Biochemist: The target is flavodoxin from Methanomicrobiales: MNVCIIYHSESGNTRHVAQHIAEACRGQLVEVTDRTEYGRLTGFLVRCKMARGEETTVVEPGSIDVSGYDQLVFGSPVWAFKPTPAIHAAIDTLKGCEGKRATAFCTHGGKPGQTAEVFQKWIEARGMKCVGNSGIHQKDIENEKKTRELIETLVKDLPSA

The starting nanobody, numbered sequentially along its chain, is: QVQLVESGGGLVQAGGSLRLSCAASGFTYEVWRMEWYRQAPGKEREGVASIGSFGHGTRYADSVKGRFTISRDNAKNTVYLQMNSLKPEDTAVYYCNVRVFITNGPSESYWGQGTQVTVSA

Folding the sequences together gives this model.
Amino acid sequence: MNVCIIYHSESGNTRHVAQHIAEACRGQLVEVTDRTEYGRLTGFLVRCKMARGEETTVVEPGSIDVSGYDQLVFGSPVWAFKPTPAIHAAIDTLKGCEGKRATAFCTHGGKPGQTAEVFQKWIEARGMKCVGNSGIHQKDIENEKKTRELIETLVKDLPSA
Amino acid sequence: QVQLVESGGGLVQAGGSLRLSCAASGFTYEVWRMEWYRQAPGKEREGVASIGSFGHGTRYADSVKGRFTISRDNAKNTVYLQMNSLKPEDTAVYYCNVRVFITNGPSESYWGQGTQVTVSA
């Protein structure tokens, strides 16, 4: 099974979870970088406003060809109770994603809000089949049991030895 | 550059034990799995045991479960395979492999030269 993990991370929490998933399933890591220039004083408010509005942003890579993968995993932190504009842009610009099995995860500080439902909406709008969705509290990303349970929710047919 | 060196193979009687070691040098990657494979004469190479960089999920082939234990010593960059209750069907060349996971790039795989394990009846 060929898995692609596509994620946006600013503080490293989402990256850490994505790395666990890649290690567990021998998946390919694709980190999406937000290239938008935010004002120093207003950057937090702008990010929250854009996330609340379900906007996209300028990202690198600008498009990802996923035609060679059997399953996709999307991840982001929770901003204003939703996934980030950067992961939205990545989903919106995918190539070769129609019909693919997809799951999503978020990392959060205690209230994931509408993030699962919004991820499902974005994924299905691109013709993918959303077959799993989960969140993990940032305090739990080092918890082996909770991380294993998350990964088993997100990835079908994990490799044996 | 990554180099893997296996040691600890040899001849042992059925029911005996061996401990294989795989020492890695030049290894700077953050996310990886180290695995033991084996290949018996006339057979395809098969996975035996694996261990990851995060301490998650040791895995074993069904044929060795309960008899073999994979472990690691991070200070020495070394992975071990403790093989107990050995059987003649465990006779093979054992190979160490590391797969490293690269962000925005293909994973890379490195192999050792192998160490012979022979289990006599």

Structural biologist: All structures and binding changes here are computed, and none is confirmed by measurement.

Biochemist: The first trial is T to Q at position 103, in CDR3, where threonine rests against the target's E31. How would you characterise the impact on the bound state?

Structural biologist: It is predicted to be greatly destabilised. No reliable binding arrangement emerges, so any reason is an inference, but glutamine may be too long here.

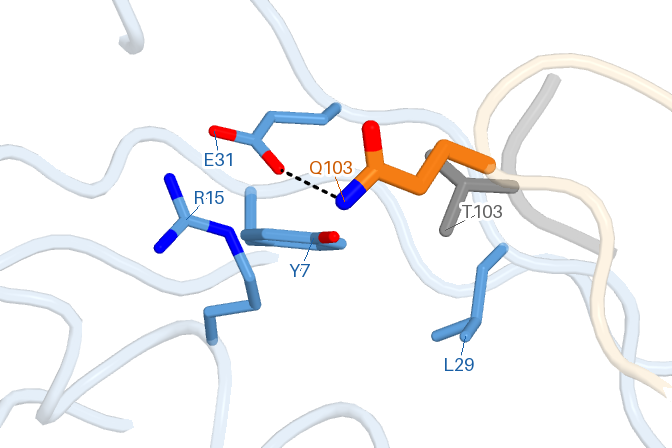
T to Q at position 103, old side chain gray and new orange, with target Y7, L29 and E31 in blue. Throughout, dashed lines are the polar contacts of just the one model drawn; only those that persist from model to model count as bonds in the text.

Biochemist: Next come N to T at position 104, G to R at 105 and P to I at 106. N104 hydrogen-bonds to the target's backbone at L29 and E31, G105's backbone bonds to target Q28, and P106 grazes Q28. Will this variant bind worse?

Structural biologist: Yes, far worse in the prediction, with no convincing complex. Changing three consecutive residues might reshape the loop, but none can be blamed individually.

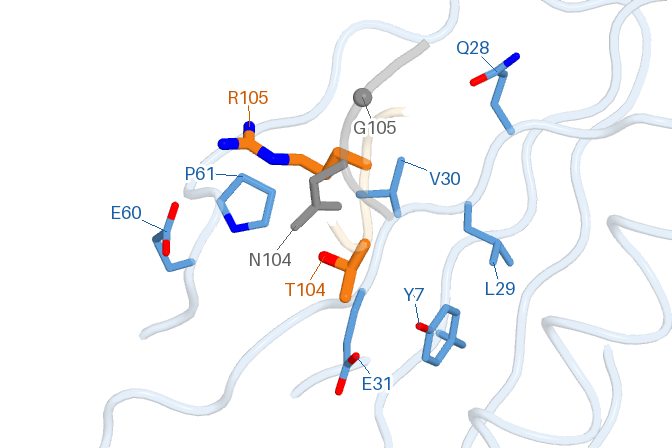
N to T at position 104 and G to R at 105, with target Q28, L29 and E31.

Biochemist: What would you expect from G to D at position 55, R to H at 99 and S to D at 107? G55, in CDR2, brushes target E144, R99 lies near the likewise positive target R26, and S107 skims target Q28.

Structural biologist: Expect much weaker binding. The placement becomes uncertain. Aspartate might be repelled by E144, though nothing isolates that edit.

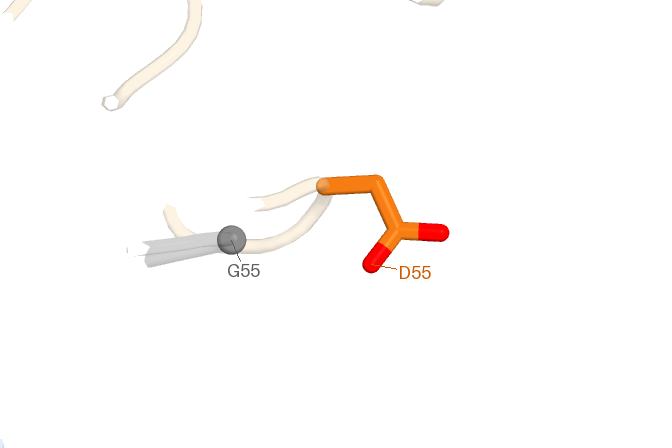
G to D at position 55, laid onto the template's pose.

Biochemist: How do E to D at position 30, F to L at 101 and G to H at 105 look for binding? E30, in CDR1, grazes target Q19, F101 lies against target A22, E23 and R26, and G105 has its backbone bond to target Q28.

Structural biologist: Very poor; predicted binding deteriorates sharply. Without a dependable model, I cannot separate the three effects.

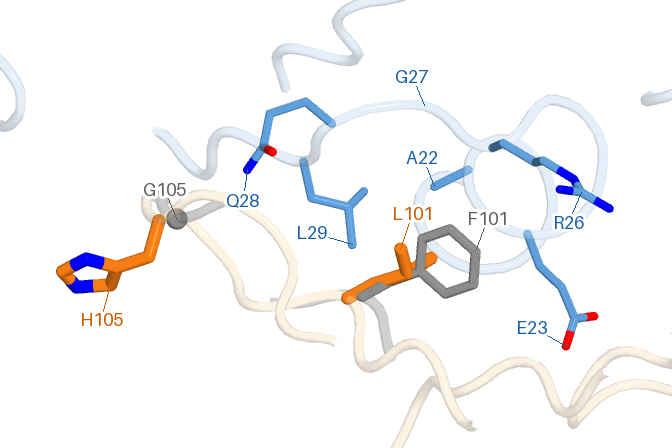
F to L at position 101 and G to H at 105, with target A22, E23, R26 and Q28.

Biochemist: Can F to L at position 101 alone, replacing the ring against target A22, E23 and R26, out-bind the template?

Structural biologist: No, it is predicted to fall far short and finds no credible placement. This edit could account for the previous result by itself. Leucine perhaps fits this patch less well than the flat ring.

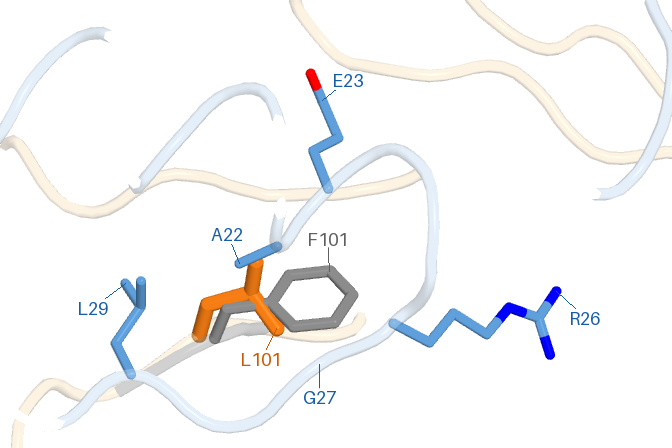
F to L at position 101, with target A22, E23 and R26.

Biochemist: In CDR2, F54 lies along the target's helix at H16, Q19, H20 and E23. How does F to L at position 54 affect the bound state?

Structural biologist: The prediction is strong destabilisation, with no trustworthy complex. Leucine keeps the hydrophobic character but probably cannot cover the helix as phenylalanine does.

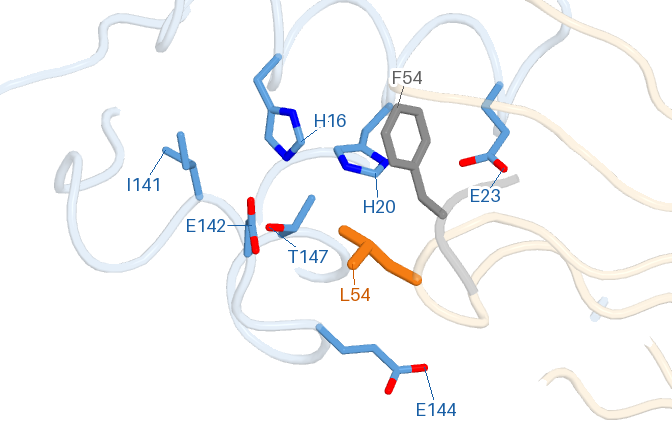
F to L at position 54, with target H16, H20 and E23.

Biochemist: Back at the threonine against target E31, is T to Y at position 103 going to bind worse?

Structural biologist: Yes, much worse by prediction, and its docking is unresolved. Both larger replacements fare badly, which suggests this spot prefers something compact.

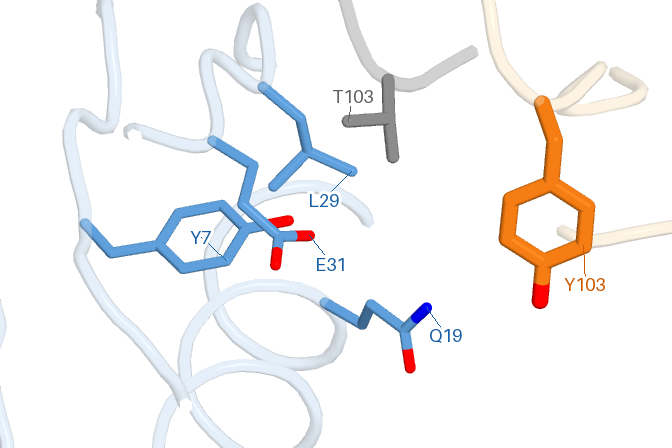
T to Y at position 103, laid onto the template's pose, with target Y7, L29 and E31.

Biochemist: What would you expect from G to E at position 105, whose backbone bonds to target Q28?

Structural biologist: Expect far weaker binding. No arrangement is reliable. Glutamate might bring an unsuitable charge or restrict the loop, but the contacts cannot say which.

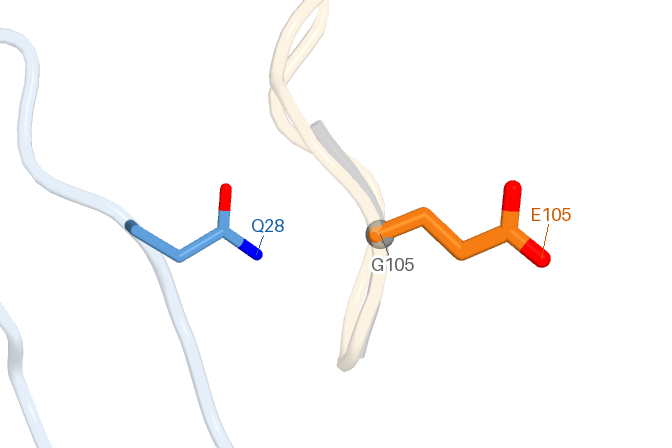
G to E at position 105, with target Q28.

Biochemist: How does F to Y at position 54 look, adding a hydroxyl to the ring against target H16, Q19, H20 and E23?

Structural biologist: Very poor; computed binding drops steeply, leaving no well-defined complex. Aromatic character is apparently not enough, and the hydroxyl may lack room or a partner.

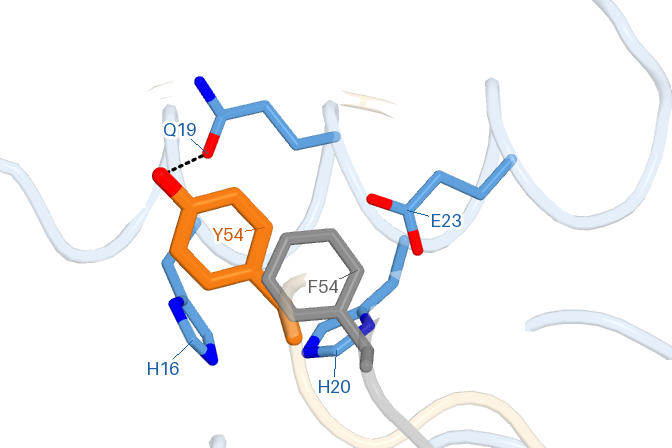
F to Y at position 54, with target H16, Q19, H20 and E23.

Biochemist: Can F to V at position 101, again replacing the ring against target A22, E23 and R26, out-bind the template?

Structural biologist: No, it falls short in the prediction, though less severely than leucine. Valine still meets E23 but loses A22 and R26, probably through insufficient reach. Since leucine is larger and fares worse, shape seems to matter too.

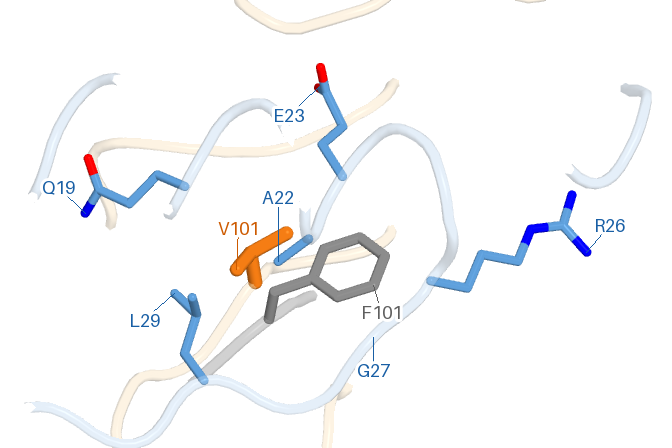
F to V at position 101, with target A22, E23 and R26.

Biochemist: P106 only brushes target Q28. What does P to R at position 106 do to the bound state?

Structural biologist: It is heavily destabilised in the modelling, with no clear placement. So faint a contact hardly explains that; proline's rigidity may help shape CDR3.

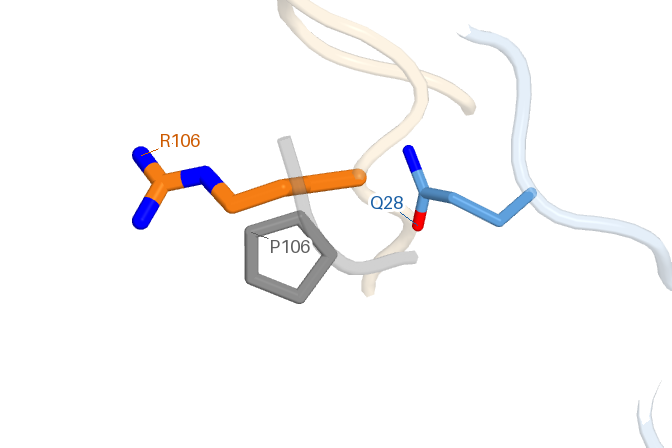
P to R at position 106, laid onto the template's pose, with target Q28.

Biochemist: E30 makes only glancing contact with target Q19. Will E to Q at position 30 bind worse?

Structural biologist: Yes, it is predicted to be far worse and lacks a convincing complex. The edit removes a charge while preserving size, and the contacts leave the result unexplained.

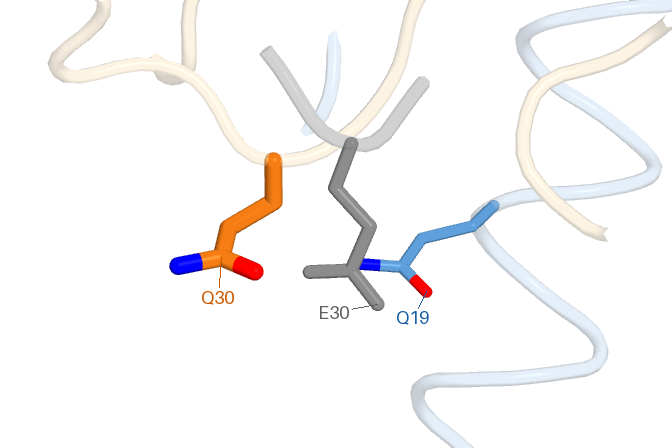
E to Q at position 30, with target Q19.

Biochemist: What would you expect from F to R at position 54, in place of the ring on target H16, Q19, H20 and E23?

Structural biologist: Expect much weaker binding. Arginine loses H16 but lies against the other three, hydrogen-bonding to Q19 and, through its backbone, to E23. The binder's S53 also gains a bond to E23. Those bonds apparently cannot replace the fit of a plain, rigid ring.

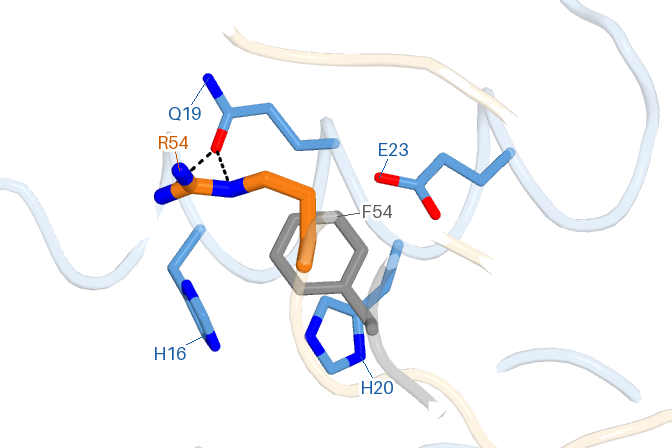
F to R at position 54, with target H16, Q19, H20 and E23.

Biochemist: How do F to Y at position 101, N to Y at 104 and P to T at 106 look together? On the target, F101 covers A22, E23 and R26, N104 bonds to L29 and E31, and P106 grazes Q28.

Structural biologist: Very poor; predicted binding falls away, and no placement is dependable. Added bulk or a looser loop could be responsible, but the edits are confounded.

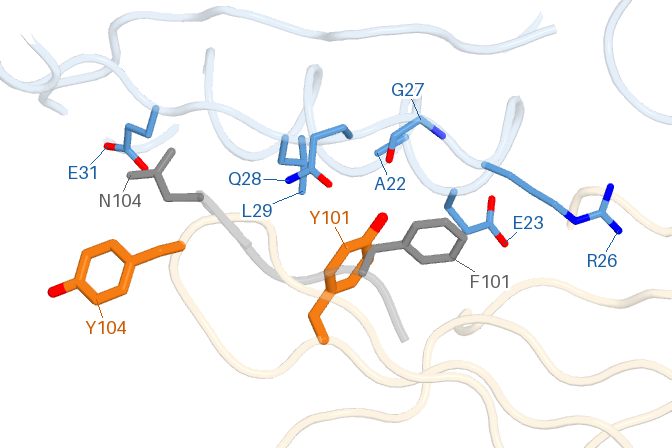
F to Y at position 101 and N to Y at 104, laid onto the template's pose, with target A22, R26, L29 and E31.

Biochemist: Can S to N at position 107, where serine just skims target Q28, out-bind the template?

Structural biologist: Yes, it is predicted to, and it becomes the new template. Asparagine hydrogen-bonds to the backbone of target G27, while its own backbone bonds to Q28. The binder's R99 also settles against target R26. The longer amide side chain probably reaches a partner that serine cannot.

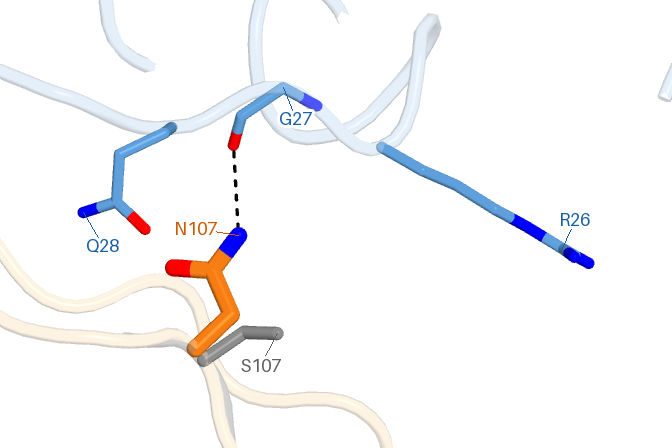
S to N at position 107, with target R26, G27 and Q28.

Biochemist: With N107 in place, take R to Y at position 99, F to I at 101 and G to R at 105. R99 presses on the similarly charged target R26, F101 covers target A22, E23 and R26, and G105's backbone bonds to target Q28. What is the impact on the bound state?

Structural biologist: It is predicted to be stabilised, so all three are carried forward. Y99 lies against R26 without the charge repulsion, I101 contacts A22 and L29, and R105 keeps the backbone bond to Q28. The binder's R33 loses its salt bridge to target E23 and now touches R26, despite their like charges. Its F54 gives up target H16 but gains a backbone bond to E23.

Relieving repulsion at 99 is a plausible benefit, though no edit earns individual credit. R105 also appeared in an unfavorable combination, so its company may matter.

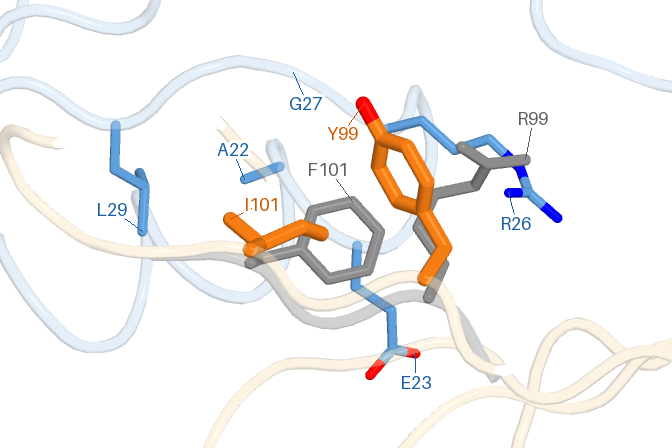
F to I at position 101 and R to Y at 99, with target A22, R26 and L29.

Biochemist: Which design is best overall, and what does this target want?

Structural biologist: The one carrying Y99, I101, R105 and N107. It has a confidently modelled interface and is predicted to bind far better than the start: QVQLVESGGGLVQAGGSLRLSCAASGFTYEVWRMEWYRQAPGKEREGVASIGSFGHGTRYADSVKGRFTISRDNAKNTVYLQMNSLKPEDTAVYYCNVYVIITNRPNESYWGQGTQVTVSA

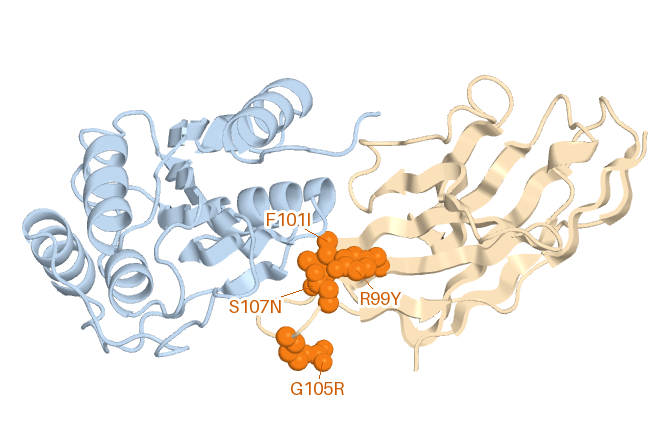
The whole final complex, target pale blue and binder pale orange, with side chains that differ from the start as orange spheres.

Structural biologist: The predictions favor covering the target's helix from Q19 to A24 while hydrogen-bonding along G27 to E31. On the helix, they favor phenylalanine at binder position 54 over leucine, tyrosine or arginine. The binder's V31, S53, H56 and R59 also contact this helix, though they are never varied. Target R26 is met by the binder's acidic E35 and neutral, aromatic Y99.

In CDR3, position 101 seems to need a well-shaped hydrophobic side chain: phenylalanine, or isoleucine alongside Y99 and R105, rather than leucine or valine. The backbones of 102, 104, 105 and 107 bond to the target's strand, with compact threonine favored at 103 and asparagine at 107, the only edit predicted to help alone.

The predictions argue against larger side chains at 103 and glutamate at 105. They also discourage treating the binder's E30 and P106 as free to change merely because their contacts are light.